The target is a DUF3783 domain-containing protein from an unclassified Clostridium.

Target sequence: MYKTVKKNVNKMILTYGLNENENKAIDNIKLGNTKLEHKIIEKSMVGNKLKDIVNGNISSNNSKNLPDEKVVLFNDVSEDELNKLIYNIKKSFDVKPIFAVITKTSCEWTFDYLLENLIDEREWFKKQQQNKK

Starting minibinder sequence: MLKIYKPAYISDNWPNIKAARIENEDGRKYFVFRFEDGTLTFYLGDDLKATVEIDGELDEETLKEKAKEVVREVAKEYGYSEEDIEKIYELLEL

The two are predicted to dock like this:
């Protein structure tokens, strides 16, 4: 049996590649009465692990020439909360970003590695939808 | 050794789709379970493994048992262990 020590919930939205207006829209998003912390992942940060970015333990790292993508990541957000947040964000944005969750697995990845995996996963799920049509 | 974990990406069809990412030395594949319009579909990578049409009233237990049967058939085909099967059940919420 695996036991975990209950910790403070750290609900957070992390963003990459958004413009100023899009980031302001994220700053204004609330979940009921709960204000969500927003952290912007800058290009200098892409070599940091997601868990370190969430905890604020960020070092300047090599900047890679990453694909020009917009990403919105959710930390410690329930499925019900996620559904509401994605709906509201989609209504505020003209260009749909990549949506993803930080998981037990992905929190150990650097952001640049995460982005490569997200693009690959998106392409695979797109292929599945096309085969259904 | 197989690595089995949940994809980070949230697809346009979430939450109607469940997936497990299965990785080994030869590469990676996604085992995908989808329930839409009374139909269960199962893919491993690009291969459609099963389609199950559900007529009339269907309880959740019957859906899960059918999905588990498909997972076991696929696992037998690819040589997945019982431990691997249990991980796939967990990730597909079976």
């Amino acid at each position: 049996m695996y036991k975990t020590v209950k910790k403070n919930v750290n609900k957070m939205i992390l963003t990459y590649g958004l413009n100023e207006n899009e980031n302001k829209a994220i700053d204004n998003i609330k979940l009921g009465n709960t204000k969500l912390e927003h952290k912007i992942i800058e290009k200098s940060m892409v070599g940091n692990k997601l868990k370190d970015i969430v905890n604020g333990n960020i070092s300047s790292n090599n900047s890679k020439n990453l694909p020009d993508e917009k990403v919105v990541l959710f930390n410690d957000v329930s499925e019900d909360e996620l559904n509401k947040l994605i709906y509201n964000i989609k209504k505020s944005f003209d260009v749909k970003p990549i949506f993803a969750v930080i998981t037990k697995t992905s929190c150990e990845w650097t952001f640049d590695y995460l982005l490569e995996n997200l693009i690959d996963e998106r392409e695979w799920f797109k292929k599945q939808q096309q085969n259904k049509k | 050794m197989l690595k089995i974990y949940k994809p980070a990406y949230i697809s346009d069809n979430w939450p109607n789709i469940k997936a497990a990412r299965i990785e080994n030395e030869d590469g990676r594949k996604y085992f995908v379970f989808r329930f839409e319009d009374g139909t269960l579909t199962f893919y491993l990578g690009d291969d459609l493994k099963a389609t199950v049409e559900i007529d009339g009233e269907l309880d959740e237990e019957t859906l899960k048992e059918k999905a588990k049967e498909v997972v076991r058939e696929v696992a037998k085909e690819y040589g997945y262990s019982e431990e691997d099967i249990e991980k796939i059940y967990e990730l597909l919420e079976l």

All structures and effects are computed rather than measured, with each effect drawn from a comparison of modelled interfaces.

The first mutant combines I10L and W14F in a binder loop, and predicted affinity is essentially unchanged. L10 keeps the isoleucine's backbone hydrogen bond to target F99 and its packing against F74, L82 and F99 to V101, but loses I86. F14 meets target E79, L82 and N83, as the tryptophan does. Both sites appear to tolerate a similar hydrophobic side chain. The starting design remains the running best.

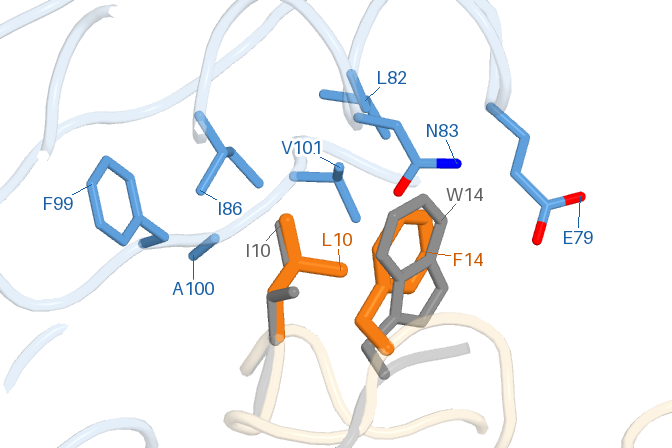
I10L and W14F near target L82, N83 and F99, with old side chains in gray, new ones in orange and target residues in blue. In every panel, a dashed line is a polar contact in that particular model; the text counts only contacts that most of the models share.

A8W with D46W is predicted to be harmful. In the running best, these binder loop positions supply backbone hydrogen bonds to target V101 and E121 (A8) and a salt bridge to K127 (D46). The mutant cannot be placed reliably on the target, so its contacts are unknown. Crowding at position 8 is plausible, but either tryptophan could be responsible.

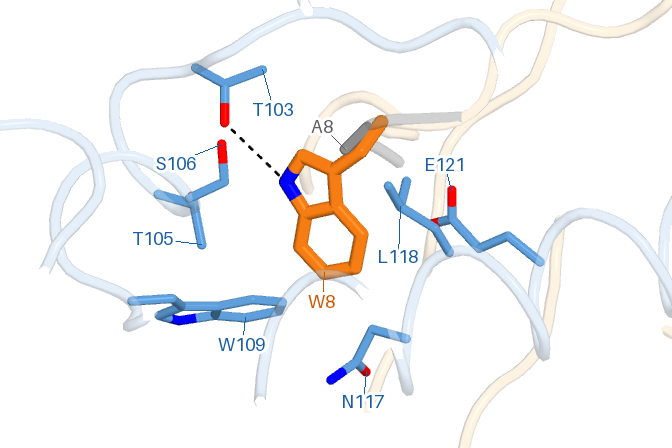
A8W among target S106, W109, L118 and E121.

Predicted affinity falls with A8K and W14Y. The binding mode is again uncertain. Lysine may be too long or too charged for the alanine's site beside target V101, while tyrosine offers less surface than tryptophan to the target helix bearing L82. Neither mutation is kept.

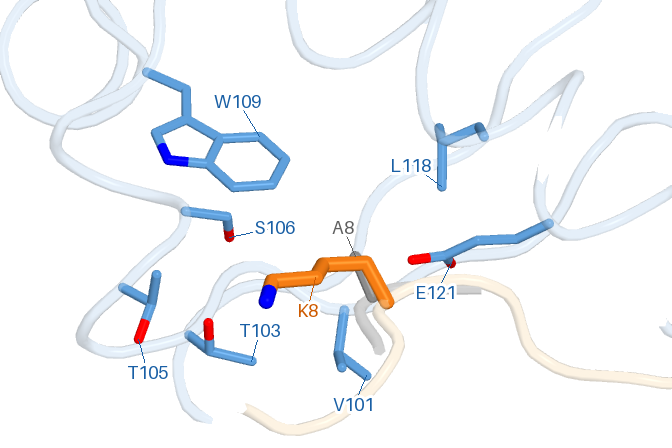
A8K beside target V101, S106, W109 and E121.

For the loop mutations P7R and D12I, the predicted effect is negative. Binder P7 only grazes target E121, whereas D12 forms a salt bridge with target K96. No dependable complex emerges for the mutant, although isoleucine cannot retain that charge pair and removing proline may loosen the loop.

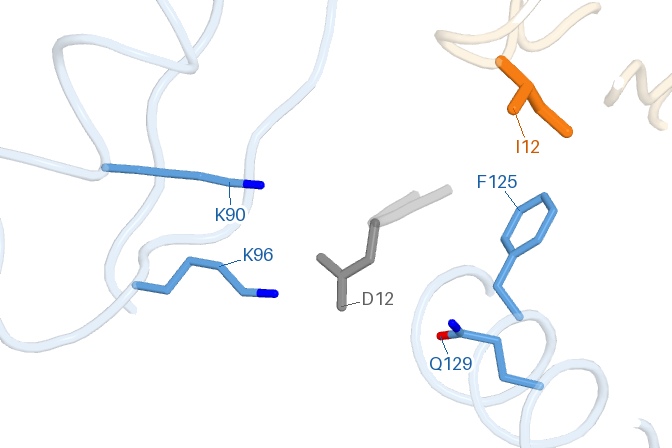
D12I, with the mutant superimposed on the earlier design's pose, near target K90 and K96.

Y9N together with I10K is predicted to be harmful. Binder Y9 lies against target I98, E121, R122 and F125, and I10 occupies the hydrophobic patch around target L82 and F99. The mutant's placement is unresolved, but losing an aromatic ring and bringing a charge to a nonpolar surface are both likely costs.

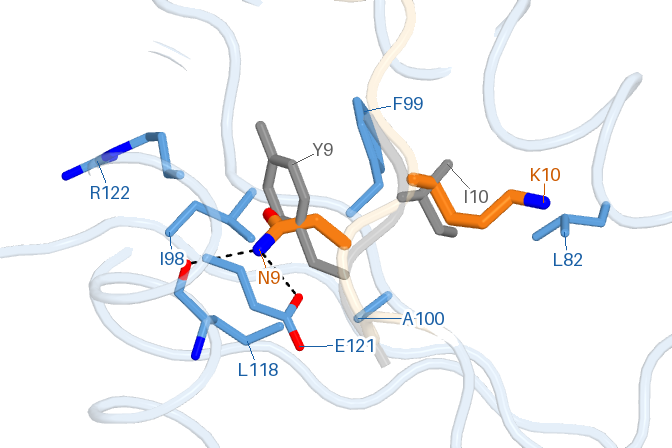
Y9N and I10K with target L82, I98, F99, E121 and R122.

With A8S and L48K, predicted affinity rises. Binder S8 preserves the backbone hydrogen bonds to target V101 and E121, and its hydroxyl adds bonds to S106 and the V101 backbone. In the binder's fifth strand, L48 has no stable contact and K48 only brushes target K133. Elsewhere, binder K6 now rests on target T103 and binder K18 pairs with target E79. A small polar group meeting nearby partners at position 8 is the likelier explanation, though serine is not tested alone. This mutant becomes the running best.

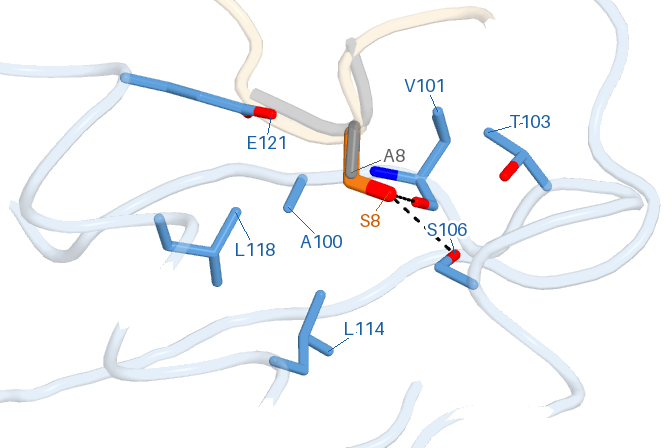
A8S next to target V101, T103, S106 and E121.

The combination of I10L and S11P is predicted to be helpful. Binder L10 gives up target F74 and I86 but retains L82 and F99 to V101, while binder W14 extends its packing to I86. P11 lies on target F125, as the serine does, and binder K6 draws back from T103. Since I10L is neutral alongside W14F, proline may contribute by stiffening the loop, perhaps in concert with leucine. Both mutations are carried forward.

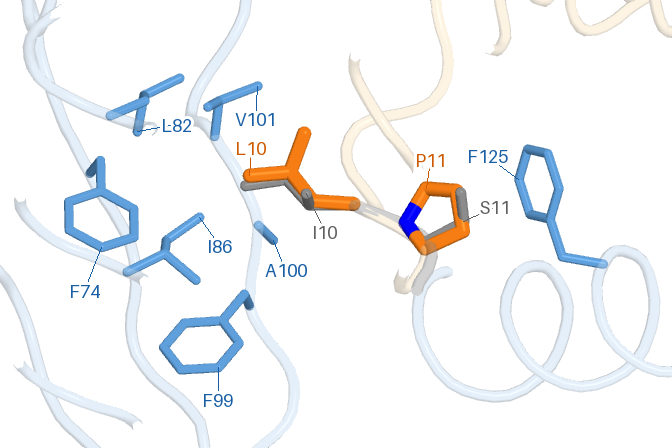
I10L and S11P with target F74, L82, I86, F99 and F125.

A mutant carrying S8I, L10M, Y30F and V32L has a negative predicted effect. Binder I8 gains packing against target W109, L114, N117 and L118 but forfeits the hydrogen bonds to V101 and S106. M10 trades target V101 for I86, and binder W14 loses N83 and I86. In the binder's third strand, F30 and L32 keep their predecessors' contacts with target W124, and L32 adds F125. The extra packing may fail to compensate for releasing V101, although no single mutation can be blamed.

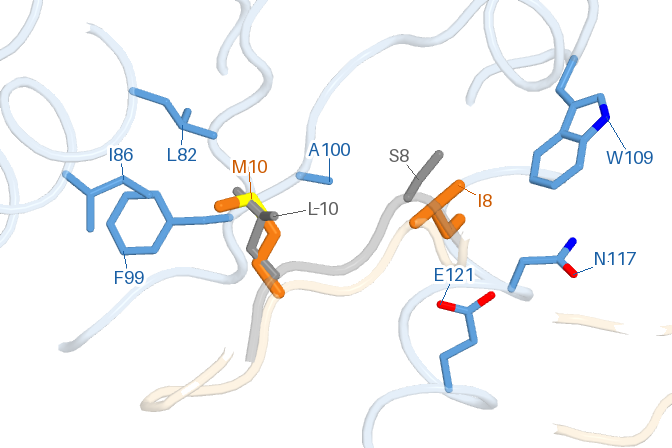
S8I and L10M among target L82, I86, F99, W109 and N117.

V32I and R34N, both in the binder's third strand, are predicted to be harmless but bring no gain. Packing at position 32 shifts from target W124 to Q128. N34 removes a positive charge close to target K132 and makes only marginal contact with it. The repulsion may be minor, or the changes may offset each other. The running best is unchanged.

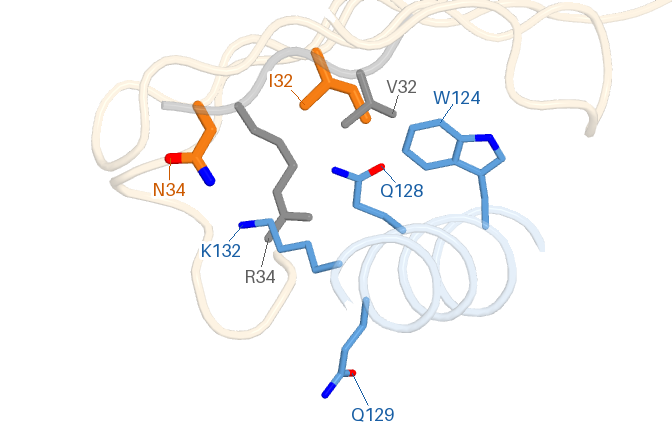
V32I and R34N facing target W124, Q128 and K132.

Predicted affinity falls when K6A accompanies the reversion L10I. Binder position 6 only skims target T103 with either side chain. I10 regains target I86 as binder W14 loses it. Binder S8 also loses its backbone bond to target E121, and binder R28 exchanges a salt bridge with D120 for a hydrogen bond to N117. Leucine may suit the P11 loop better, but a cost from K6A cannot be excluded.

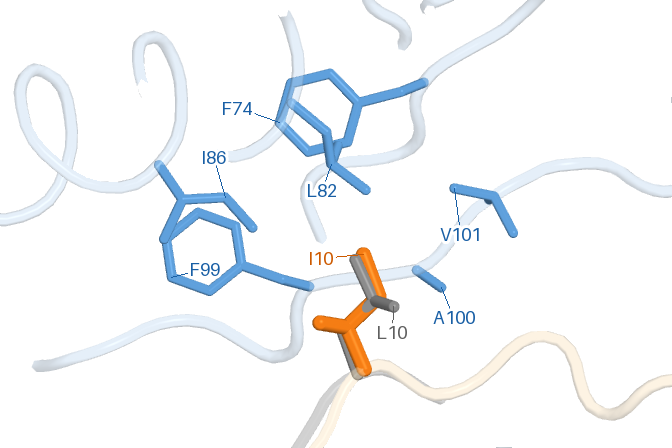
L10I surrounded by target F74, L82, I86, F99 and V101.

The predicted effect of K18T with Y43I is neutral. In the binder's second strand, T18 abandons the salt bridge to target E79. In the fourth, I43 keeps the tyrosine's contact with target Q128 and adds W124. The salt bridge thus appears dispensable, unless the new packing masks its loss. Neither mutation is adopted.

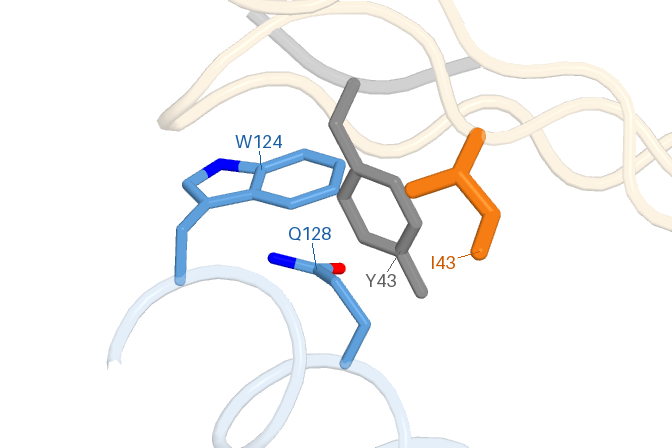
Y43I near target W124 and Q128, with the old binder superimposed on the new pose.

Y5W and N13M are together predicted to be harmful. W5, in the binder's first strand, covers target T105 and W109 just as tyrosine does. Loop residue N13 has no persistent partner in the running best, whereas M13 reaches target Q129, and binder I17 gains F125. These contacts do not explain the decline.

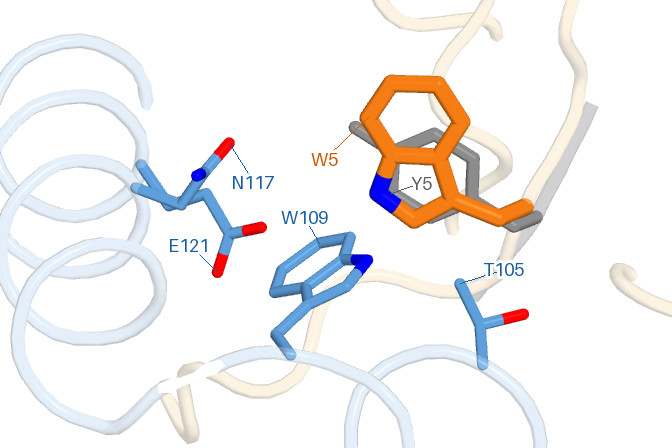
Y5W beside target T105 and W109.

With R21S and D46W, predicted affinity falls. R21, in the binder's second strand, hydrogen bonds to target N117 and forms a salt bridge with E121, and serine retains neither interaction. W46 replaces the salt bridge to target K127 with packing against W124 and K127. Binder S8 also loses its bond to E121. Weaker polar pairing with this target helix is a plausible cause, though the two mutations are not separated.

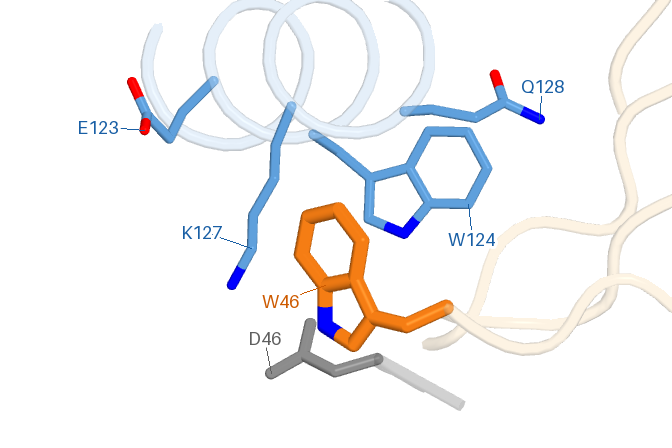
D46W alongside target W124, K127 and Q128.

N13F plus E36Q has a negative predicted effect. Binder F13 gains packing on target F125 and Q129, while Q36, in the third strand, loses the glutamate's glancing contact with target K132. Removing that negative charge may matter. Both mutants with a hydrophobic residue at position 13 also fare worse despite added contact, but each carries a second mutation.

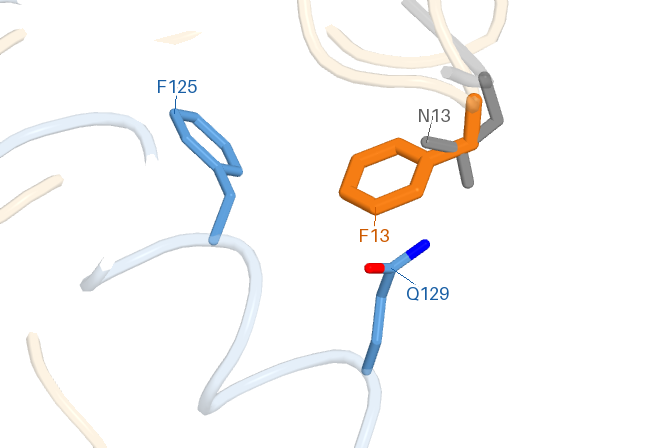
N13F with target F125 and Q129.

Predicted affinity rises sharply with Y5M, K6P, P15E and L91V. Binder M5 keeps the packing on target T105 and W109, and P6 settles against T103, which the lysine hardly reaches. Loop residue E15 makes a faint new contact with target N83, while position 91, in the binder's second helix, has no stable contact before or after. Elsewhere, binder P7 meets target F125, binder D12 adds a salt bridge to K90, and binder R34 hydrogen bonds to Q128. Proline may organize the loop for binding, but the gain belongs to the whole set, which enters the running best.

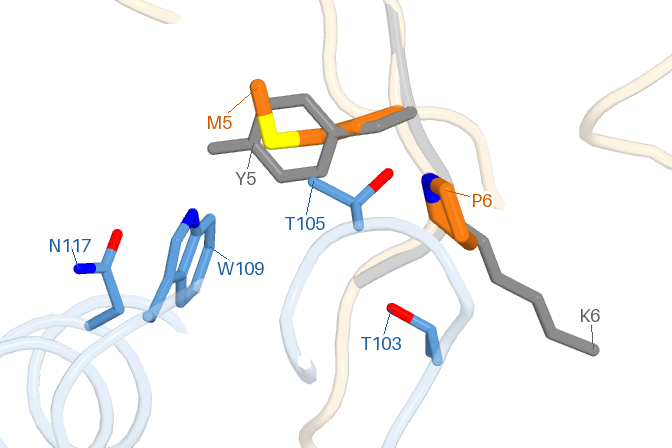
Y5M and K6P near target T103, T105 and W109.

The loop mutations D46S and D55S have a positive predicted effect. Binder D46 no longer holds a steady salt bridge in the running best, so replacing it probably costs little. S46 sits against target N131, and the backbone of neighbouring G45 gains a hydrogen bond to target Q128. Position 55 has no lasting target contact in either form, which points to S46 without proving it. Both mutations are kept.

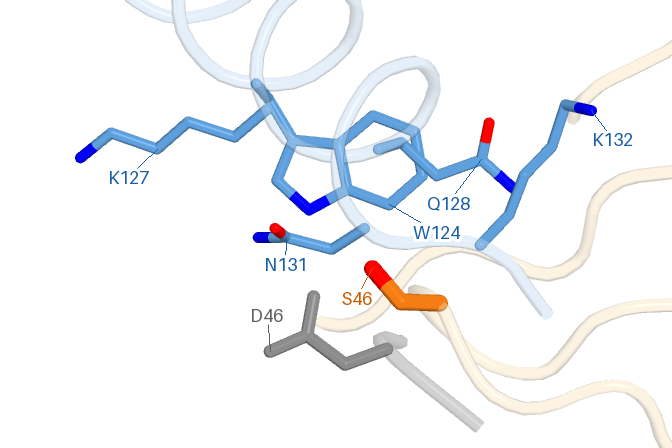
D46S beside target K127, Q128 and N131.

The overall best design carries Y5M, K6P, A8S, I10L, S11P, P15E, D46S, L48K, D55S and L91V. Its interface is modelled with confidence, and its predicted affinity is far above that of the start.

Final sequence: MLKIMPPSYLPDNWENIKAARIENEDGRKYFVFRFEDGTLTFYLGSDKKATVEISGELDEETLKEKAKEVVREVAKEYGYSEEDIEKIYEVLEL

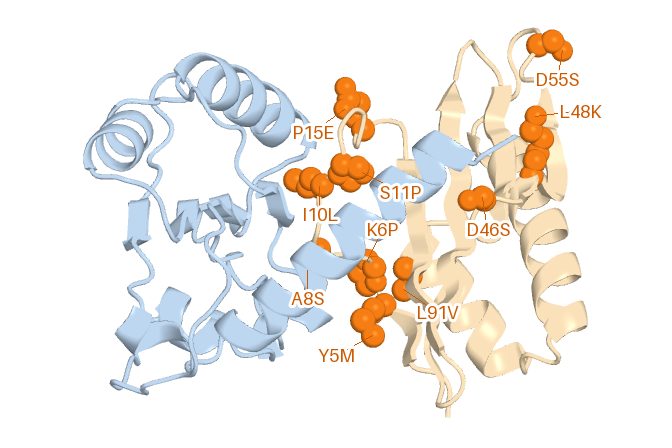
The final complex, with the target in pale blue, the binder in pale orange and side chains that differ from the start as orange spheres.

The predictions favor a binder whose loop pairs with the backbone of target F99 and V101 through positions 10 and 8. The preferred loop has a small hydrogen-bonding serine at 8, an aromatic residue at 9 against target I98 and F125, and leucine at 10 with an aromatic residue at 14 over the L82 patch. Prolines at 6 and 11 each accompany a gain, an acidic residue at 12 complements target K90 and K96, and methionine at 5 covers T105 and W109.

Along the target helix from N117 to N131, the favored design offers arginine at 21 to E121, hydrophobic side chains at 30 and 32 to W124, and serine at 46 to N131. Mutants with large residues at binder position 8, polar replacements at 9 and 10, hydrophobic residues at 12 or 13, tryptophan at 5 or 46, or loss of R21 are all disfavored, although each change is seen only in combination. Overall, the predictions favor preserving the loop's hydrogen bonds to the target strand over adding hydrophobic bulk.